The target is the PepSY domain-containing protein from Methyloceanibacter, and the binder is a nanobody.

Target sequence, numbered from its first residue: MRILITAFALMFAMTTASFATDEALTEEQVEGVQTAIKAMGCTVEDTDIEMEKSGYEAEDVVCEDDVQYDVYLDKDFKVTNKVKED

Starting nanobody, also numbered straight through from its first residue: QVQLQESGGGLVQAGGSLRLSCAASERLSSINAVGWFRQGPGKEREFAAAIWPDVDFTYYADSVKGRFTISRDNDKNTVYLQMNSLKPDDTAVYYCAALVDAGYGNIYEEDGYDYWGQGTQVTVSS

This is the structural model for those sequences.
């Protein structure tokens, strides 16, 4: 009995993901996210901002209560959700 | 489980004001976001305003910005929508909604909210 078929299915899935480079964020994208986070009264490191399929994610966002959040934004830099860490 | 109850709707003449209330069965500190949506006659339900109660930060649809104000009173577990300079186009059933599960919500979209009130009718006559 042969199990040779499964390896090629995994390879097909990788071709769509492998060649979608995680492009470095532009200065405008970082500024857009930073402006939105600052408007909430919070702070985030530039290196904690990531591009996502539907916009951006800012990780380890710190607000006045010293609580950390993951903050999600759309492509227009509008905050769509925030999730308290741990 | 959060239960939400709207009140304060009614009939008002154009240019008038109303204040809607949304009373929650849980403390606002346990609710991630509260939103107001509205559905006019023959229209789809649309976003009007939202608040993050813990950071006291607010959002508005362009159609209501400058006329509507969302606010909260943590002691009463209540979120308010102050509606000023009302127009006939503001006629709708107004719903409050709560986002409690901080997973996958989008505060601008109705699918992002976990719990909904029954709605209160606002009618603005010309």
């Amino acid at each position: 009995m042969r199990i040779l078929i499964t390896a090629f299915a995994l390879m097909f899935a990788m071709t769509t993901a492998s060649f979608a480079t995680d492009e470095a964020l532009t200065e405008e994208q970082v500024e857009g996210v930073q402006t939105a986070i600052k408007a909430m009264g919070c702070t985030v490191e530039d290196t904690d901002i990531e591009m996502e399929k539907s916009g951006y994610e800012a990780e380890d966002v710190v607000c006045e209560d010293d609580v950390q959040y993951d903050v999600y934004l759309d492509k227009d830099f509008k905050v769509t959700n925030k999730v308290k860490e741990d | 489980q959060v239960q939400l109850q709207e009140s304060g709707g009614g009939l008002v003449q154009a240019g008038g004001s109303l204040r809607l209330s949304c009373a929650a069965s849980e403390r606002l500190s346990s609710i991630n976001a509260v939103g107001w949506f509205r559905q006019g006659p023959g229209k789809e339900r649309e976003f009007a305003a939202a608040i993050w109660p813990d950071v006291d930060f607010t959002y508005y649809a362009d159609s209501v910005k400058g006329r509507f104000t969302i606010s909260r009173d943590n002691d009463k577990n209540t979120v308010y929508l102050q509606m000023n300079s009302l127009k006939p186009d503001d006629t709708a059933v107004y719903y409050c909604a709560a986002l409690v599960d901080a997973g996958y919500g989008n505060i601008y979209e109705e699918d992002g909210y976990d719990y909904w009130g029954q709605g209160t009718q606002v009618t603005v006559s010309s």

Structures and outcomes alike are computed here, not measured: they are plausible but unverified predictions from a structural model.

## G105R with I107V

What happens when two CDR3 mutations, G105R and I107V, are made together? In the reference, the backbone of G105 hydrogen-bonds the target's N81. I107 pairs backbone to backbone with the target's T80 and rests its side chain there too.

The pair is predicted to be damaging, so the reference stays as it was. The model finds no reliable placement for R105 or V107, so their contacts cannot be read. Possibly the long, charged arginine is too bulky where glycine had no side chain, though the two mutations are not separated.

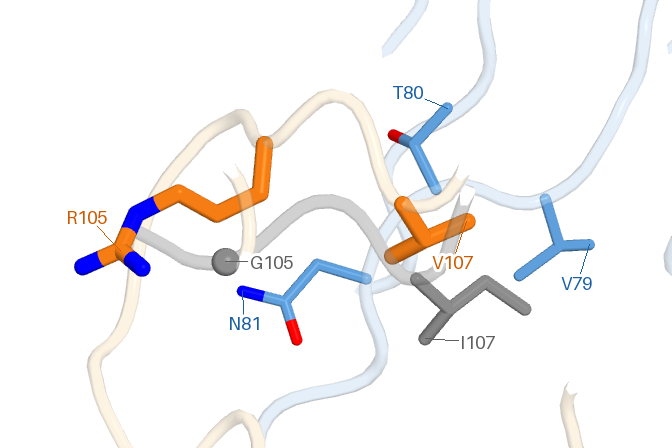
Close-up of G105R and I107V beside the target's V79, T80 and N81, with old side chains gray, new ones orange and target residues blue. The close-ups each come from a single predicted structure, whose polar contacts are dashed; the text counts only contacts that most of the models share.

## W52F with Y104R

How does the reference respond to W52F in CDR2 together with Y104R in CDR3? W52 lies against N81 and K82 on a target strand, while Y104 only grazes N81.

Predicted binding is improved, and both mutations are carried forward. F52 now touches the target's V79 as well as N81 and K82. R104 still just grazes N81, and the binder's V55 gains contact with the target's Y69. Phenylalanine may fit better because it is smaller than tryptophan yet still aromatic, but the gain belongs to the pair.

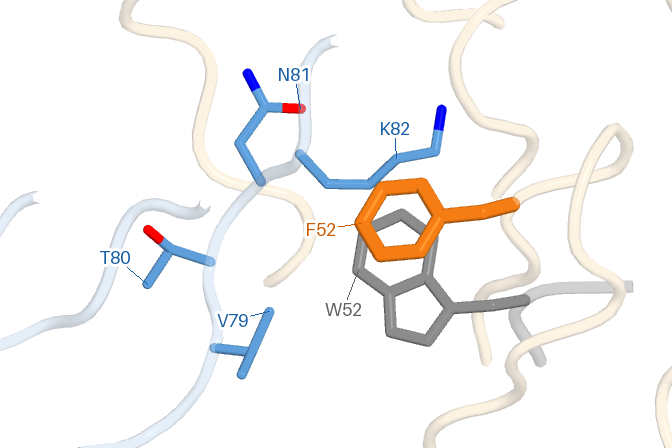
Close-up of W52F beside the target's V79, T80, N81 and K82.

## D54G with F57L

What do D54G and F57L, both in CDR2, do to the reference? D54 forms a salt bridge with the target's K82, and F57 sits against M40 on a target helix.

This design is predicted to be strongly damaging, and the reference stands. L57 still reaches M40, but G54 holds no lasting contact with the target, and the binder's N32 loses a hydrogen bond to K82. The likely reason is the loss of a negative charge facing a lysine, although F57L may contribute.

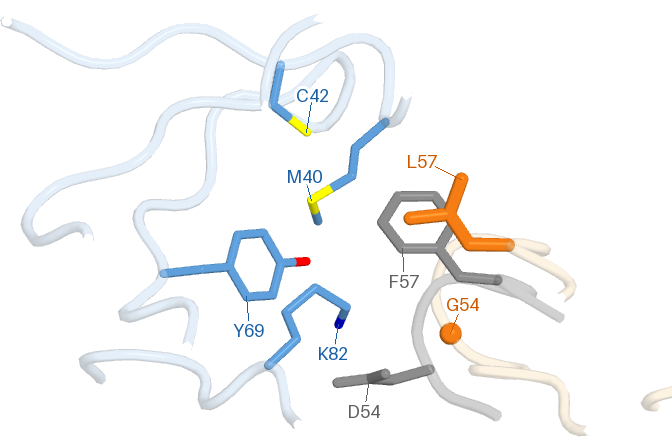
Close-up of D54G and F57L beside the target's M40, C42, Y69 and K82.

## F52Y with N106P

Can the reference take F52Y in CDR2 and N106P in CDR3 at once? F52 covers the target's V79, N81 and K82; N106 rests on T80.

The modelled interaction gets much weaker. Neither new residue is placed reliably, so the contacts offer no explanation. One plausible cause is proline, whose rigid ring restricts the backbone and which lacks asparagine's polar side chain. F52Y could also share the blame.

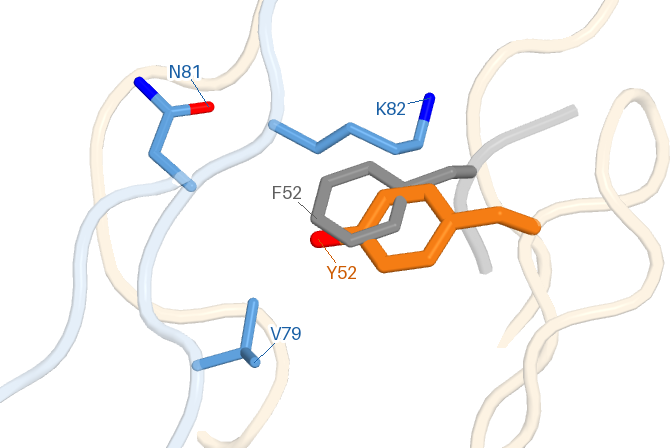
Close-up of F52Y beside the target's V79, N81 and K82.

## I107S

What if I107 in CDR3 becomes serine, with nothing else changed? The isoleucine pairs with the backbone of the target's T80 and also lays its greasy side chain on that residue.

Predicted binding is reduced. S107 keeps the backbone pairing and even adds a side-chain hydrogen bond to the backbone of T80. Elsewhere, the binder's L99 gains contact with N81, but N32 loses hydrogen bonds to N81 and K82, and Y59 comes away from V79. Serine is probably too small and polar to replace isoleucine's greasy contact.

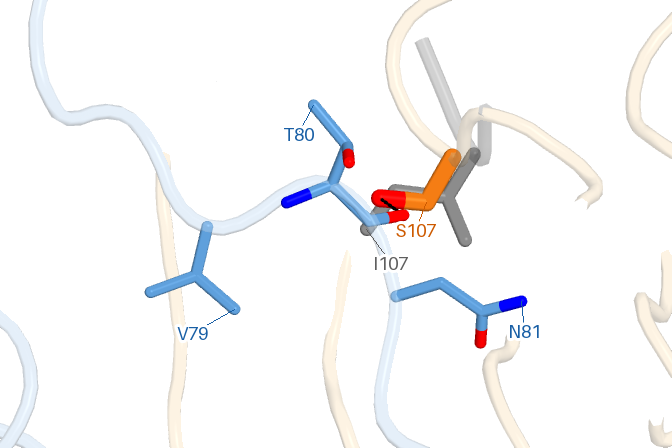
Close-up of I107S beside the target's V79, T80 and N81.

## N32E with L99W

How do N32E in CDR1 and L99W in CDR3 fare together? The side chain of N32 hydrogen-bonds the target's N81 and K82, including the backbone of K82. L99 has only slight contact with N81.

The design is predicted to be far worse than the reference. On paper the new contacts look attractive: E32 forms a salt bridge with K82, and W99 lies against N81. They do not explain the result by themselves. Perhaps one charged contact fails to make up for asparagine's several hydrogen bonds, but the bulky tryptophan could be at fault instead.

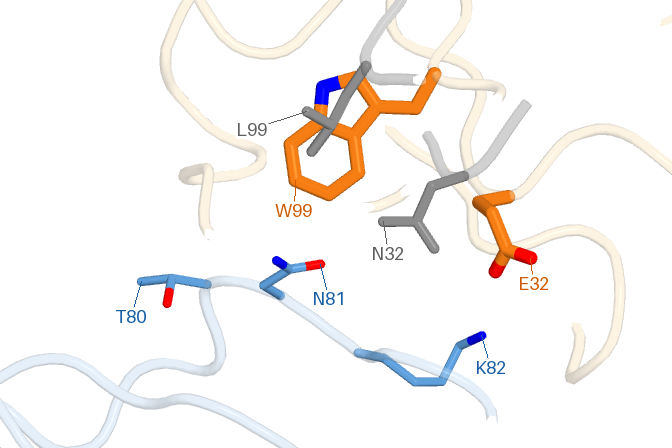
Close-up of N32E and L99W beside the target's T80, N81 and K82.

## G105T

What does a modest side chain do at position 105, through G105T alone? The CDR3 glycine offers the target's N81 a hydrogen bond from its backbone.

The modelled interaction gets weaker, and the reference is kept. T105 still hydrogen-bonds N81, now through its side chain. Since the partner is unchanged, the trouble may be the added bulk where glycine had none.

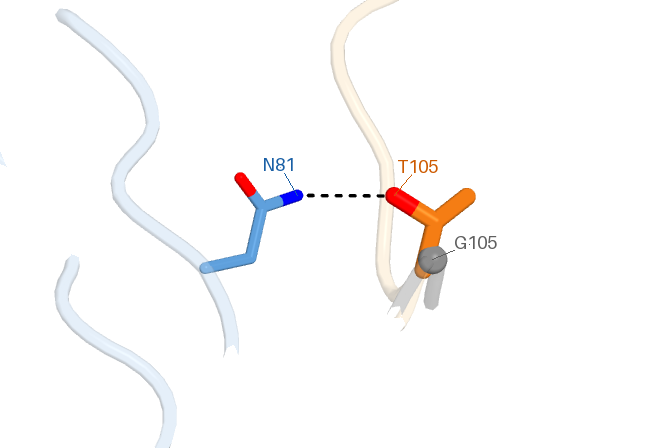
Close-up of G105T beside the target's N81.

## F52V with F57W

What follows from changing two CDR2 aromatics, by F52V and F57W? F52 lies across the target's V79, N81 and K82, and F57 touches M40.

Predicted binding is greatly reduced. The model is unsure where either new side chain goes, so no contacts can be compared. Valine is smaller and not aromatic, so it may cover less of the strand, while tryptophan adds bulk at 57. The design cannot say which matters more.

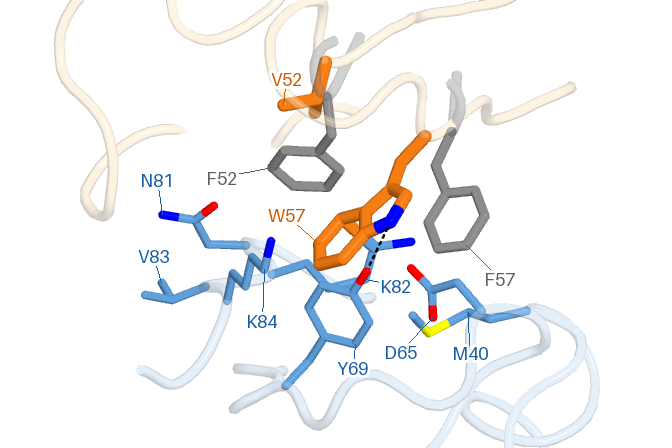
Close-up of F52V and F57W, with target residues including M40, N81 and K82.

## F52G

What remains if F52 in CDR2 loses its side chain altogether, through F52G? The ring it gives up touches the target's V79, N81 and K82.

This single mutation is predicted to be severely damaging. G52 makes no lasting contact. The binder's F57 now reaches K82 and I107 reaches N81, but N32 loses a hydrogen bond to K82 and Y59 loses V79. The likeliest reason is simple: glycine has nothing to put in place of the aromatic ring.

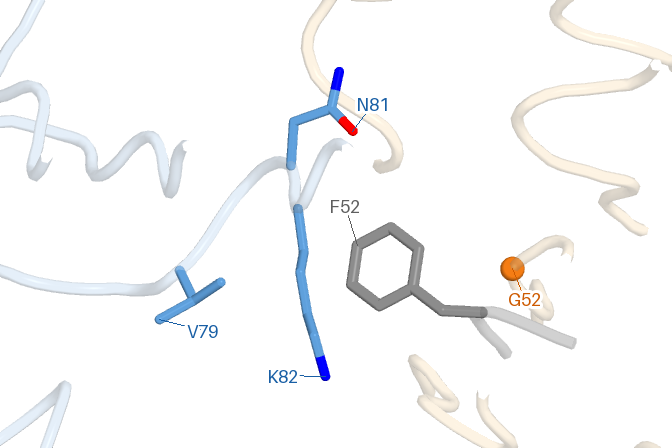
Close-up of F52G beside the target's V79, N81 and K82.

## N106P with Y108E

How does the reference handle N106P and Y108E, two nearby mutations in CDR3? N106 rests on the target's T80, and Y108 lies against K78 and T80.

It handles them badly: the modelled interaction gets much weaker. Neither new residue has a dependable position. Glutamate could in principle attract the positive K78, yet it lacks tyrosine's broad aromatic surface, which may be the larger loss. Proline's stiffness is an equally good suspect.

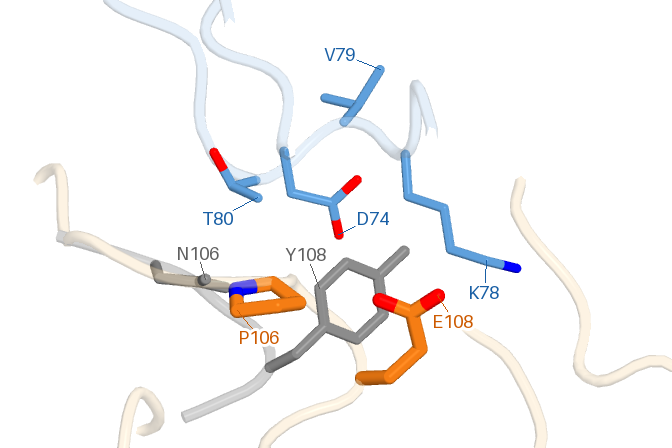
Close-up of N106P and Y108E beside the target's D74, K78, V79 and T80.

## D54S

Is a polar side chain enough at position 54, as D54S alone would test? The CDR2 aspartate holds a salt bridge with the target's K82.

By prediction it is not, and the drop is large. S54 does hydrogen-bond K82, but N32 loses a hydrogen bond to the same lysine, and V55 no longer touches Y69. Serine is polar but uncharged, so the missing negative charge is the probable reason.

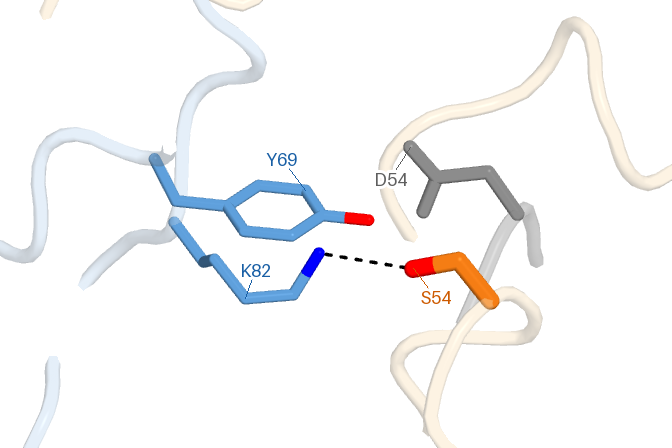
Close-up of D54S beside the target's Y69 and K82.

## G105Q with I107H

What do G105Q and I107H do together in CDR3? G105 hydrogen-bonds the target's N81 through its backbone, and I107 both pairs with the backbone of T80 and covers it with its side chain.

The pair is predicted to be highly damaging. With no trustworthy placement for Q105 or H107, the contacts are silent on why. Glutamine adds bulk and histidine is more polar than isoleucine; either change could be responsible.

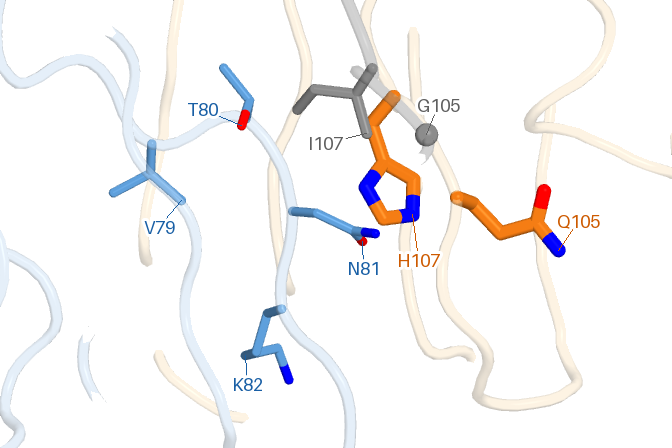
Close-up of G105Q and I107H beside the target's V79, T80, N81 and K82.

## V55I with L99I

How does the reference respond to V55I in CDR2 with L99I in CDR3? V55 touches Y69 on a target strand, and L99 merely grazes N81.

The combination is predicted to be advantageous, and both mutations join the reference. I55 now reaches the target's C63 and K82 as well as Y69. I99 has no lasting contact, while the backbone of A102 gains a hydrogen bond to N81. Isoleucine's slightly larger greasy side chain probably helps at 55, though L99I is not ruled out as a contributor.

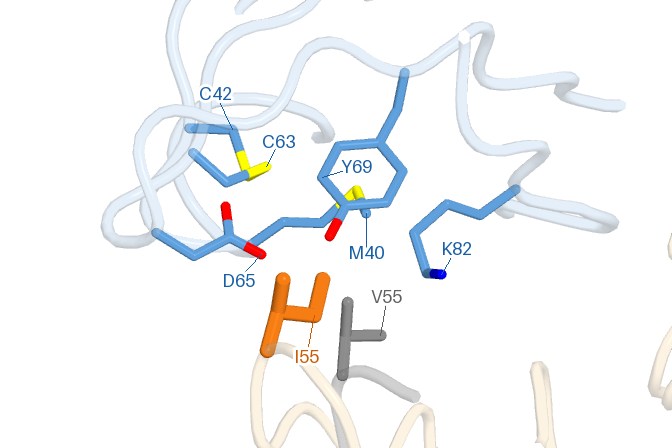
Close-up of V55I beside the target's M40, C42, C63, D65, Y69 and K82.

## F52A

Would a single methyl group do at position 52, as in F52A? In the reference, F52 spans the target's V79, N81 and K82.

Predicted binding is reduced. A52 only brushes K82. The backbone of N32 gains a hydrogen bond to K82, but the side chain of Y108 loses one to the backbone of V79. Alanine is probably too small to cover what the aromatic ring covered.

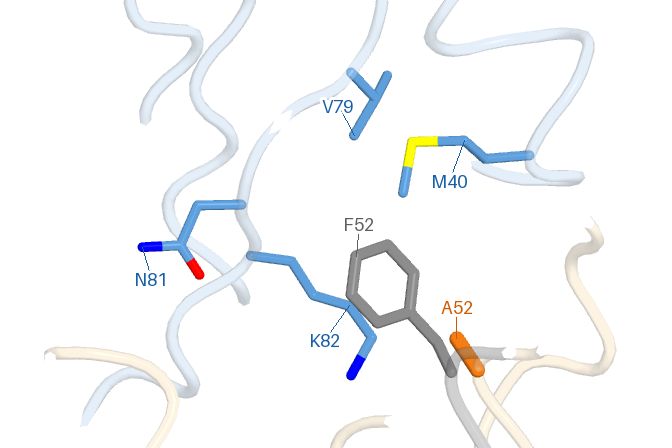
Close-up of F52A beside the target's M40, V79, N81 and K82.

## F52Y with G103L

What happens when F52Y in CDR2 is paired with G103L in CDR3? F52 lies over the target's V79, N81 and K82, and the backbone of G103 hydrogen-bonds N81.

The design is predicted to be damaging. Y52 keeps K82 but loses V79 and N81, and L103 swaps its hydrogen bond for faint contact with N81 and V83. Leucine's bulk may disturb a place that suited glycine, but tyrosine's added hydroxyl could matter too.

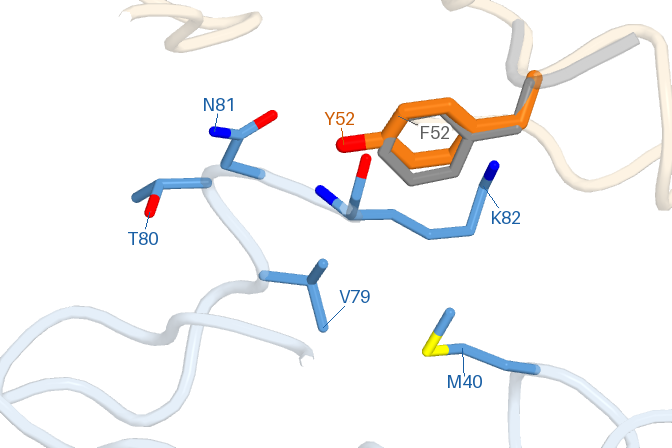
Close-up of F52Y, with target residues including V79, N81 and K82.

## I55G with Y108D

What is the effect of I55G in CDR2 and Y108D in CDR3 together? I55 touches the target's C63, Y69 and K82. Y108 lies against K78 and T80, and its side chain hydrogen-bonds the backbone of V79.

The modelled interaction gets much weaker, and the reference is unchanged. Neither new residue is placed with confidence. Both mutations remove sizeable side chains, so lost contact surface is a reasonable guess, with the shares unknown.

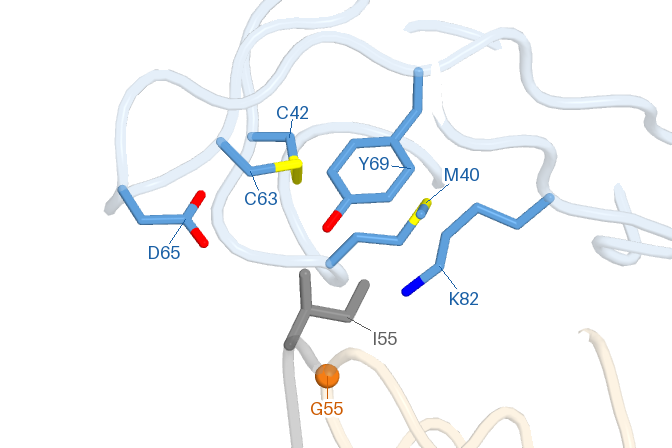
Close-up of I55G, with target residues including C63, Y69 and K82.

## F57A

What does F57A do on its own? The CDR2 phenylalanine sits against the target's A39 and M40.

Predicted binding is greatly improved, and F57A is carried forward. Yet A57 only skims M40, and Y108 loses both its hydrogen bond to the backbone of V79 and its contact with T80. The contacts therefore do not explain the gain. Perhaps the large ring was a poor fit here and alanine relieves it.

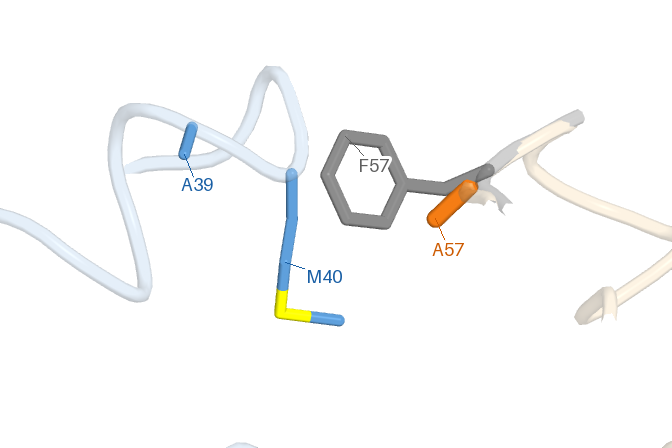
Close-up of F57A beside the target's A39 and M40.

## The final design

The overall best design carries W52F, Y104R, V55I, L99I and F57A, and its binding is predicted to be far better than that of the starting nanobody.

Final nanobody sequence: QVQLQESGGGLVQAGGSLRLSCAASERLSSINAVGWFRQGPGKEREFAAAIFPDIDATYYADSVKGRFTISRDNDKNTVYLQMNSLKPDDTAVYYCAAIVDAGRGNIYEEDGYDYWGQGTQVTVSS

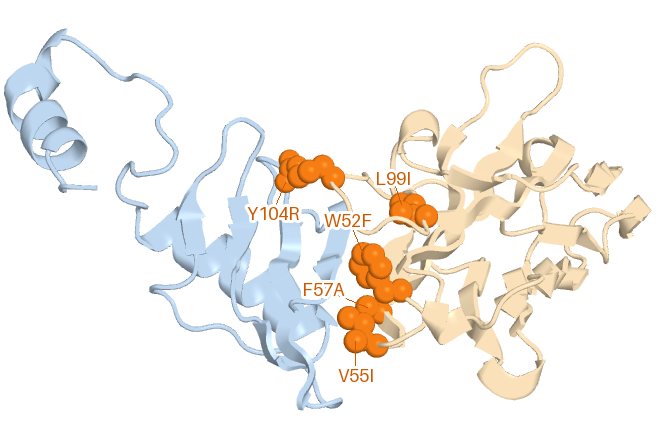
The whole final complex, with the target pale blue, the binder pale orange and the side chains that differ from the start shown as orange spheres.

## What this target wants from a binder

The predictions favor a binder that follows the target's stretch from K78 to V83 and answers K82 with negative charge.

In CDR2, they favor phenylalanine at 52: glycine and alanine each weaken the design alone, and tyrosine and valine appear only in weaker pairs. Aspartate at 54 looks important, since even serine costs a great deal. A branched, greasy residue suits 55, with isoleucine favored over valine, though it arrived alongside L99I. At 57, small alanine is favored; leucine and tryptophan both appear in much weaker designs, but never alone.

In CDR3, glycine is favored at 105, where threonine alone does harm and arginine and glutamine fare no better in pairs. I107 should stay greasy, as serine keeps the backbone pairing and still loses ground. Keeping G103, N106 and Y108 is also favored, as is N32 in CDR1, but their replacements were tested only in pairs, so that advice is less certain.

Avoid bulk at 105, proline at 106 and the loss of charge at 54. Above all, do not judge a mutation by its own contacts alone: E32 gains a salt bridge in a much weaker design, while A57 gives up contact in a much stronger one.